Engineer: The target is the YgiT-type zinc finger domain-containing protein from Limnochorda pilosa: MRCRCGGEQTLIHRDVVRSTTTGEEVRVGHVPHLICTRCGRTVLTPEMDRRVADAVAFAAERGATVLA

The starting antibody Fv, numbered sequentially along each chain, is: VH: QVQLVESGGGLIQPGGSLRLSCAVSGFTISDYYMTWVRQAPGKGLEWVSVIWLDGSTDYADSVVGRFTISRDNSKNTLYLQMNSLRAEDTAVYYCASFGYDSDTLSEMDYWGQGTLVTVSS VL: DIQMTQSPSTLSASVGDRVTITCRASQSISNYLAWYQQKPGKAPKLLIYDADNLYSGVPSRFSGSGSGTEFTLTISSLQPDDFATYYCQQDGKSPPVTFGQGTKVDIK

Predicted starting complex, target first:
């Protein structure tokens, strides 16, 4: 995978913090990200972004604030 | 606070050499990519060179083979070695960072004040 | 290598006018375009990044739009402080950074 800067992207795992519709923060653990080794830009794939959104919605329904 | 200070500009004859320095405070230069951008008097901005996080470099076609970008991380200082200077290299030289700030998820916009290089007989 | 062309090269406008500056890329650069403002004797300042994101501290009268090959910077109501030269800049193709030639905005 190539970054817009032409650099190689590598896979890393980082926690993601998102807010629910009511303002609570939910932490989703070990989410895969692509990070560029040349410029440092970090992105979630659309698949992973959707999975995070689904996990946040699920946690909001259950009242949880931390997911792995 | 962030500060970038260029130095080393001056008057030089064609064929000469100069080394520009950019002393950086307020952030660690090895955490971001660093660039040189120049502006000839009364003209627009021209990108000159970049040094990436991994230490790799790229150059504009107009300077490749003559200019060398480098950094000294222990001094937090960026350099531009300019050899075989030509009249068309006359410009104000800026060091700048366009890097991504992962803490704020926003673009960085840091520029120095510029240093003038004049190449004239 | 990519070419970036701005239009117009110069324009004159009055305080309160809506000002539009266009930048055209010779090939698609997605949304990887920034707009800079520069005043005489000063370094450029970032206004807009990634085509339409307002940089921190920039007045909301500035906005950007476009994708692919054609991009627009708009000043909705020109102010005295906006007298300057504006540059577009791409960072999504080769070479890694390319600036447009600039647009000078003079206040009548």
């Amino acid at each position: 995978m190539r970054c817009r800067c032409g650099g190689e992207q590598t896979l890393i795992h980082r926690d993601v913090v998102r807010s629910t519709t009511t303002g609570e923060e939910v932490r989703v653990g070990h989410v895969p990200h692509l990070i560029c080794t040349r410029c440092g830009r970090t992105v979630l794939t659309p698949e992973m972004d959707r999975r995070v959104a689904d996990a946040v919605a699920f946690a909001a329904e259950r009242g949880a604030t931390v997911l792995a | 606070q962030v500060q970038l200070v260029e130095s080393g500009g001056g008057l030089i004859q064609p064929g000469g050499s100069l080394r520009l320095s950019c002393a950086v405070s307020g952030f660690t230069i090895s955490d971001y990519y660093m660039t040189w951008v120049r502006q000839a008097p009364g003209k627009g901005l021209e990108w000159v060179s970049v040094i990436w996080l991994d230490g790799s470099t790229d150059y504009a076609d107009s300077v490749v083979g003559r200019f060398t970008i480098s950094r000294d991380n222990s001094k937090n200082t960026l350099y531009l070695q300019m050899n075989s200077l030509r009249a068309e290299d006359t410009a104000v030289y800026y060091c700048a960072s366009f890097g991504y700030d992962s803490d704020t998820l926003s673009e960085m916009d840091y520029w120095g004040q510029g240093t003038l290089v004049t190449v004239s007989s | 290598d990519i070419q970036m062309t701005q239009s117009p090269s110069t324009l004159s406008a009055s305080v309160g006018d809506r000002v539009t500056i266009t930048c055209r890329a010779s090939q698609s650069i997605s949304n990887y375009l920034a707009w800079y403002q520069q005043k005489p004797g000063k370094a450029p300042k970032l206004l807009i990044y990634d085509a339409d994101n307002l940089y921190s501290g920039v007045p909301s009268r500035f906005s950007g739009s476009g994708s692919g090959t054609e991009f627009t910077l708009t000043i909705s109501s020109l102010q005295p402080d906006d007298f300057a030269t504006y540059y577009c800049q791409q960072d999504g193709k080769s070479p890694p950074v390319t600036f447009g030639q600039g647009t000078k905005v003079d206040i009548k």

Analyst: Every structure and binding verdict here is a prediction from a modeled interface, not a measurement.

Engineer: Take H: and L: as the heavy and light chains, and unprefixed residues as the target's. How would you classify H:W52→R with H:S56→T, in CDR-H2: affinity-enhancing, affinity-reducing or neutral?

Analyst: H:W52 rests against R38 and C39, while H:S56 grazes R38. The pair is predicted to reduce affinity, so the starting design remains the incumbent. No reliable pose emerges. An arginine facing R38 may bring repulsion in place of aromatic packing, though the two swaps aren't separated.

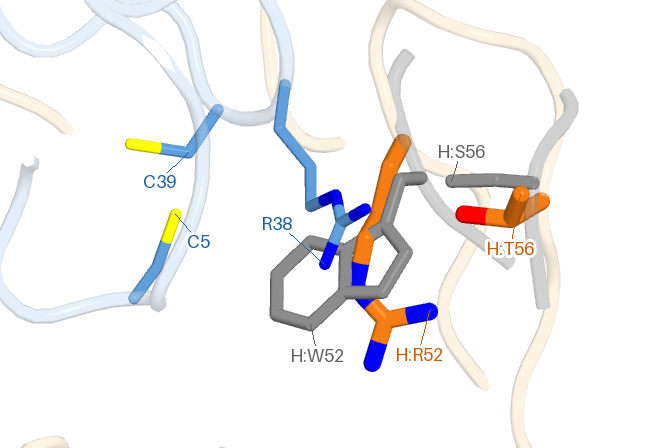
H:W52→R and H:S56→T near C5, R38 and C39, with old side chains gray, new ones orange and target residues blue. These views use one predicted model apiece and draw its polar contacts as dashes; the discussion ignores those that don't recur across predictions.

Engineer: Is H:S56→V alone likely to make the binder stickier?

Analyst: That serine only brushes R38. No, predicted binding is about the same, and the incumbent stays. The variant can't be placed with confidence, so contacts offer no explanation.

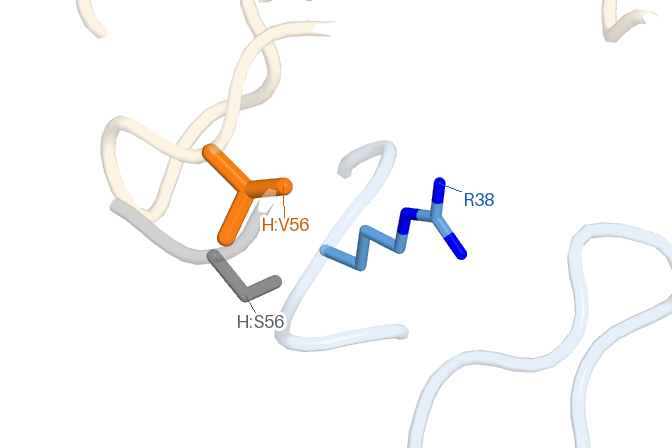
H:S56→V beside the target's R38.

Engineer: Does H:Y33→E with H:L53→I raise, lower or preserve binding?

Analyst: H:Y33, in CDR-H1, leans on C39. H:L53, in CDR-H2, lies against R38 and C39 and shares a backbone hydrogen bond with R38. Modeled binding is preserved, and neither swap is kept. Isoleucine retains those contacts, but glutamate hardly reaches C39. The pose shifts, adding a hydrogen bond from the H:S102 backbone to R14 and packing between H:L105 and T42, which may offset the loss.

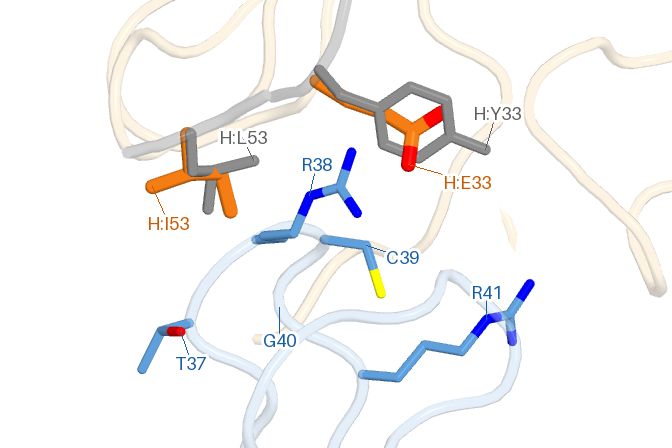
H:Y33→E and H:L53→I by the target stretch from T37 to R41.

Engineer: I only have budget for variants that improve binding. Does H:G99→K with H:D103→S qualify?

Analyst: Neither of these CDR-H3 residues has a steady target contact beforehand. It qualifies: predicted binding goes up, and this becomes the incumbent. H:K99 settles against G40. H:S103 hydrogen-bonds to H33, and its backbone bonds to R18 and the backbone of V17. A small, neutral residue may let the loop lie along that target strand, but either swap could supply the gain.

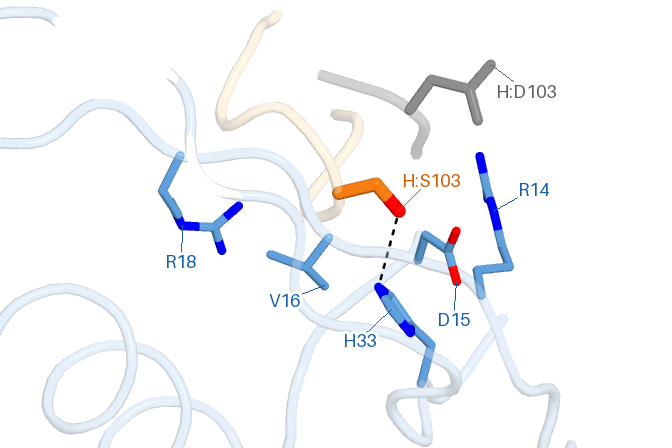
H:D103→S near R14, D15, V16, R18 and H33, with the old binder laid onto the new pose.

Engineer: Would H:D101→Y with L:Y32→Q bind weaker than the incumbent, or stronger?

Analyst: H:D101, in CDR-H3, forms a salt bridge with R14, and L:Y32, in CDR-L1, lies against R4. Much weaker, by the prediction, so both swaps are dropped. There is no dependable pose to inspect. Giving up a charge pair and an aromatic contact together is a plausible cause.

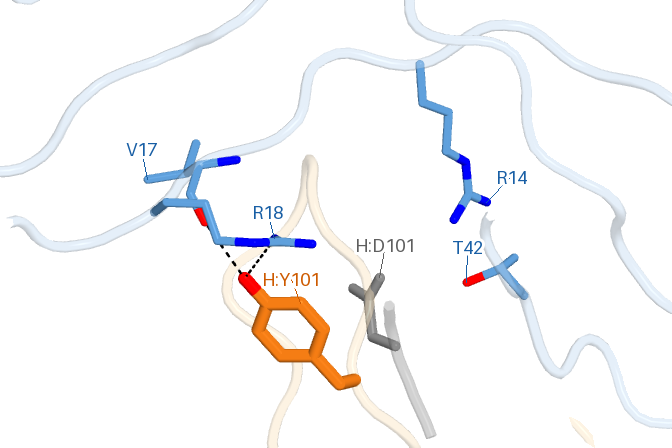
H:D101→Y among R14, V17, R18 and T42.

Engineer: Classify H:T104→V with H:L105→A, in CDR-H3: enhancing, reducing or neutral?

Analyst: H:T104 skims V17 and R18, and H:L105 presses on R18. The pair is predicted to enhance affinity and is carried forward. Valine still only skims, and alanine still meets R18, so the contacts don't explain the gain. Less bulk or polarity beside this strand might help the loop settle.

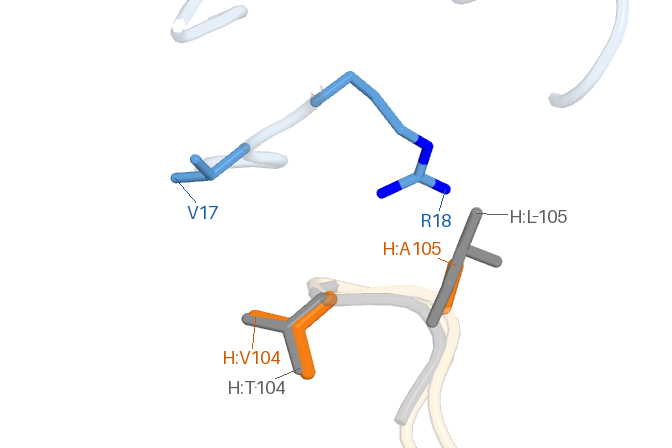
H:T104→V and H:L105→A alongside V17 and R18.

Engineer: Is H:F98→R in CDR-H3, with L:S94→L in CDR-L3, likely to make it stickier?

Analyst: Neither original residue touches the target consistently. Yes, it is predicted to be far stickier, and it takes over as incumbent. H:R98 has no steady contact either, and L:L94 just reaches C5 and R38. Meanwhile H:W52 loses a contact with C5, and L:D91 loses its salt bridge to R41. Leucine may add some nonpolar cover near C5, but these contacts don't account for so large a gain.

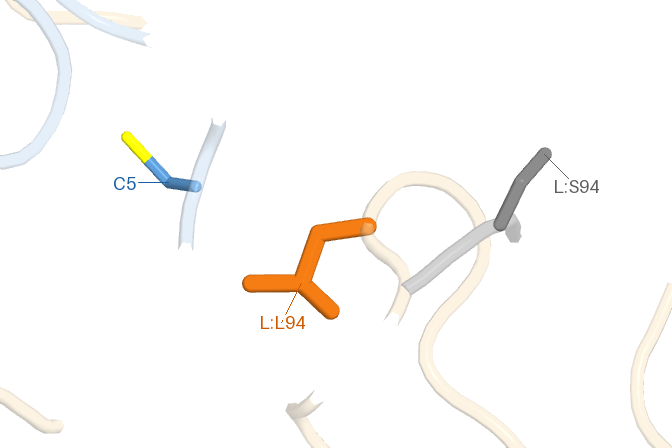
L:S94→L near C5, with the old binder laid onto the new pose.

Engineer: Indicate whether H:D58→N raises, lowers or preserves binding.

Analyst: H:D58, in CDR-H2, makes a salt bridge with R38. The swap is expected to preserve binding, so the incumbent keeps its aspartate. Asparagine has a similar shape without the charge, and only grazes R38. The bridge seems to add little, perhaps because pairing the charges barely repays the cost of shedding their water.

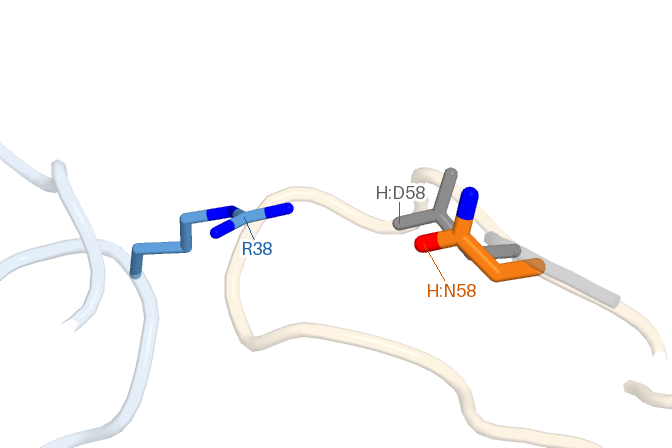
H:D58→N next to R38.

Engineer: Does H:S103→D with H:V104→S earn a place in a budget reserved for better binders?

Analyst: H:S103 holds V17 and R18 through its backbone, and H:V104 lightly touches both. It doesn't; computed binding falls sharply. Aspartate gives up those backbone bonds for a salt bridge with R14 and a hydrogen bond and packing with H33, while H:S104 has no steady contact. H:Y100 gains V43, and H:D101 gains R14 and T42, but H:L53 loses T37, and H:K99 loses its G40 hydrogen bond and R41 packing. The new charge pairs apparently can't replace the loop's earlier fit.

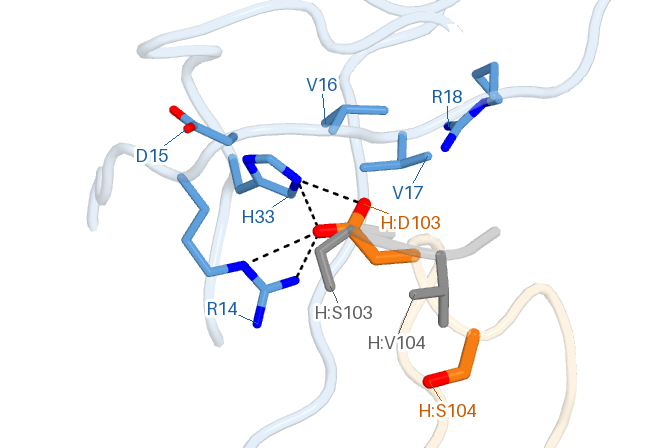
H:S103→D and H:V104→S with R14 through R18 and H33.

Engineer: Would H:L53→F with H:V104→S come out weaker or stronger than the incumbent?

Analyst: H:L53 now nestles against T37, R38, C39 and G40, while H:V104 sits at the fringe of V17 and R18. Far weaker in the prediction, so the incumbent stands. Phenylalanine keeps the backbone bond to R38 but stops packing against that residue, and serine keeps the fringe contacts. The ring may fit this turn poorly. However, H:V104→S also features in the previous round's loss, so it could be responsible.

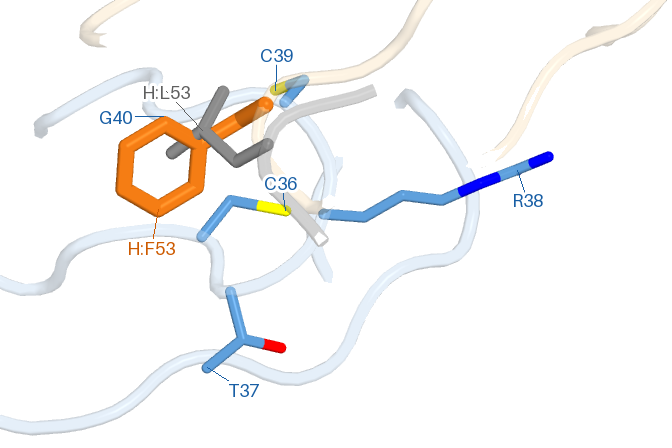
H:L53→F beside the target segment from C36 to G40.

Engineer: Is L:Y32→I affinity-enhancing, affinity-reducing or neutral?

Analyst: The tyrosine lies against R4, in a target loop. The swap is predicted to enhance affinity and joins the incumbent. Isoleucine also packs against R4, while L:D91 loses its salt bridge to that arginine. As a lone swap it earns the credit. A compact hydrophobic group may suit the arginine's aliphatic stem, though the contacts don't establish that.

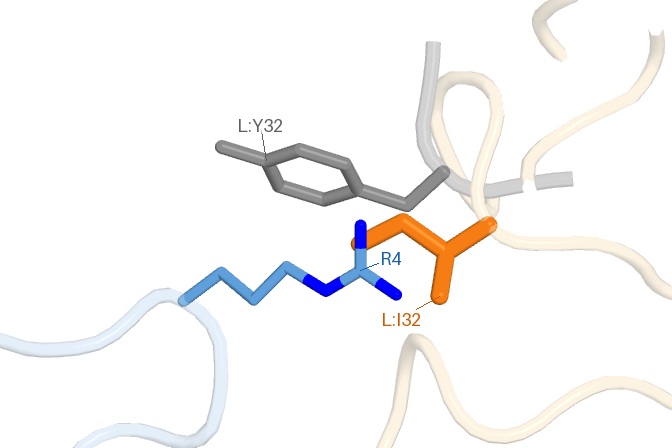
L:Y32→I next to R4.

Engineer: Should H:S103→E with H:E107→P, both in CDR-H3, make the binder stickier?

Analyst: H:S103 has its backbone bonds to V17 and R18, and H:E107 brushes R41. No, it is modeled as much less sticky and is set aside. H:E103 loses those bonds and makes only glancing contacts with R14, D15, V17, R18 and H33. Proline has no steady partner. H:D101 gains a bridge to R14, but H:L53 again loses T37, and H:K99 its G40 bond and R41 packing. Either the longer acidic side chain or proline's rigidity could be displacing the loop.

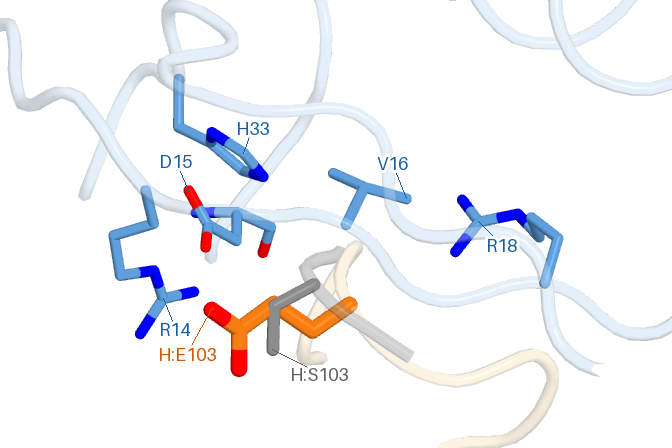
H:S103→E near R14, D15, V16, R18 and H33.

Engineer: If I pay only for improved binding, does H:S103→A with H:A105→L qualify?

Analyst: The serine bonds to V17 and R18, and H:A105 rests on R18. It doesn't; predicted binding drops steeply. H:A103 keeps both backbone bonds, and leucine still meets R18. Nearby, H:S102 loses its H33 hydrogen bond and T42 packing, and H:K99 loses R41, although H:D101 gains the R14 bridge. Removing the hydroxyl or restoring the bulky leucine may unsettle these neighbors.

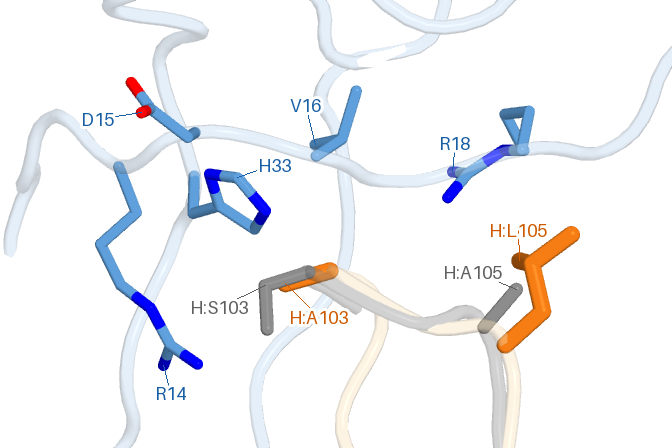
H:S103→A and H:A105→L with R14, D15, V16, R18 and H33.

Engineer: Would L:P95→L bind weaker than the incumbent, or stronger?

Analyst: This CDR-L3 proline has no lasting contact with the target. Probably neither: predicted binding is roughly equal, and proline stays. Leucine finds no partner either, which likely explains the indifference.

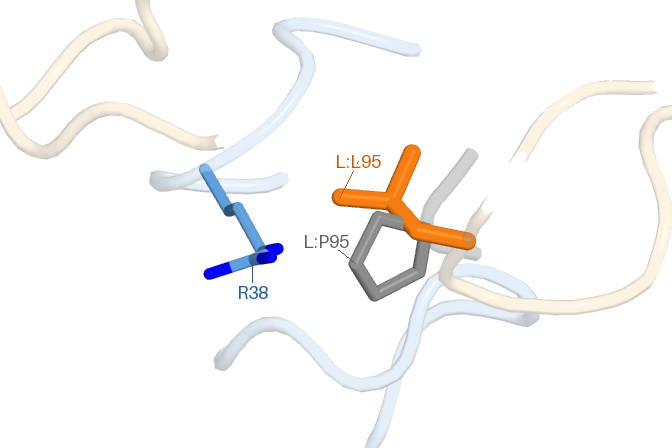
L:P95→L shown with the target's R38.

Engineer: How would you classify the effect of H:S103→F alone on affinity?

Analyst: The serine's contacts are still its backbone bonds to V17 and R18. Strongly affinity-reducing, in the prediction, so the incumbent holds. Phenylalanine keeps both bonds and adds packing against D15, V16 and V17. Yet H:S102 loses its hydrogen bond to the V43 backbone, and H:R98 ends up near the like-charged R4. The ring may gain its own contacts at the expense of the loop's overall placement.

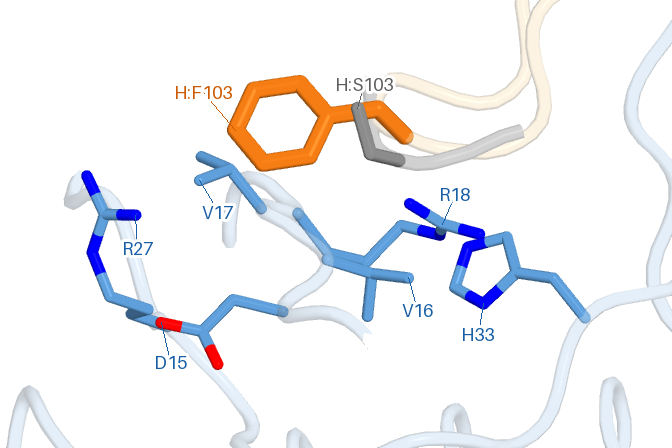
H:S103→F amid D15 through R18, R27 and H33.

Engineer: Is H:W52→E with H:Y100→L likely to make it stickier?

Analyst: H:W52 covers R38 and C39. H:Y100, in CDR-H3, lies against R41 and pairs its backbone with that of T42. No, it is expected to be far less sticky, and it isn't kept. No trustworthy pose results. Broad aromatic faces may suit these arginines better, even though glutamate offers an opposite charge, but neither swap is isolated.

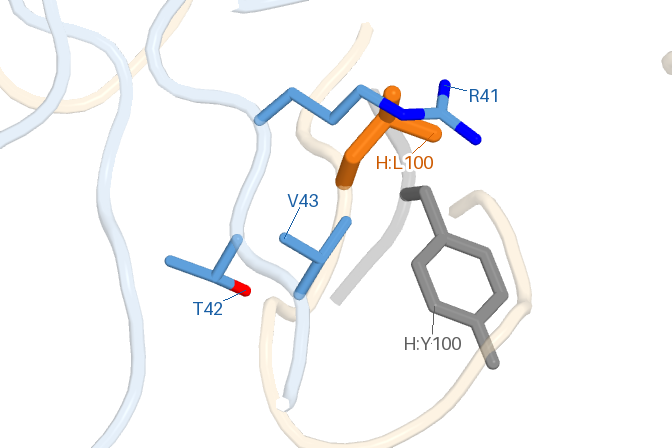
H:Y100→L near R41, T42 and V43, with the variant laid onto the earlier design's pose.

Engineer: Which design comes out best overall?

Analyst: The one carrying H:F98→R, H:G99→K, H:D103→S, H:T104→V, H:L105→A, L:Y32→I and L:S94→L. It is predicted to bind far better than the start, with a confidently modeled interface. Its sequence is: VH: QVQLVESGGGLIQPGGSLRLSCAVSGFTISDYYMTWVRQAPGKGLEWVSVIWLDGSTDYADSVVGRFTISRDNSKNTLYLQMNSLRAEDTAVYYCASRKYDSSVASEMDYWGQGTLVTVSS VL: DIQMTQSPSTLSASVGDRVTITCRASQSISNILAWYQQKPGKAPKLLIYDADNLYSGVPSRFSGSGSGTEFTLTISSLQPDDFATYYCQQDGKLPPVTFGQGTKVDIK

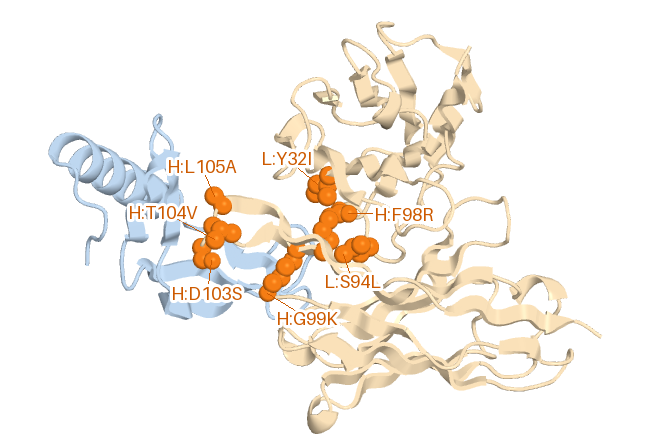
The whole final complex, with the target pale blue, the binder pale orange and side chains that differ from the start as orange spheres.

Engineer: What does this target want from a binder?

Analyst: The predictions favor a CDR-H3 that hydrogen-bonds along the target's strands. H:K99 and H:Y100 engage G40, R41 and T42, H:S102 bonds to R18, H33, T42 and V43, and H:S103 holds V17 and R18. They favor small, polar serine at H:103, followed by valine and alanine, although those two are only ever changed alongside other swaps.

Around R38 and C39, they favor keeping aromatic H:W52 and aliphatic H:L53, supported by H:Y33, while the charge on H:D58 looks dispensable. In the light chain, the favored design puts hydrophobic L:I32 against R4 and L:L94 against C5, with acidic L:D50 bridging R4 and R41.

The predictions argue against bulk at H:103 and, from paired swaps, against acids there, serine at H:104 and replacing the rings at H:52 and H:100. They also discourage chasing salt bridges on this arginine-rich surface: predicted binding can rise as a bridge is lost, and fall when one is gained while the loop's hydrogen bonds are disturbed.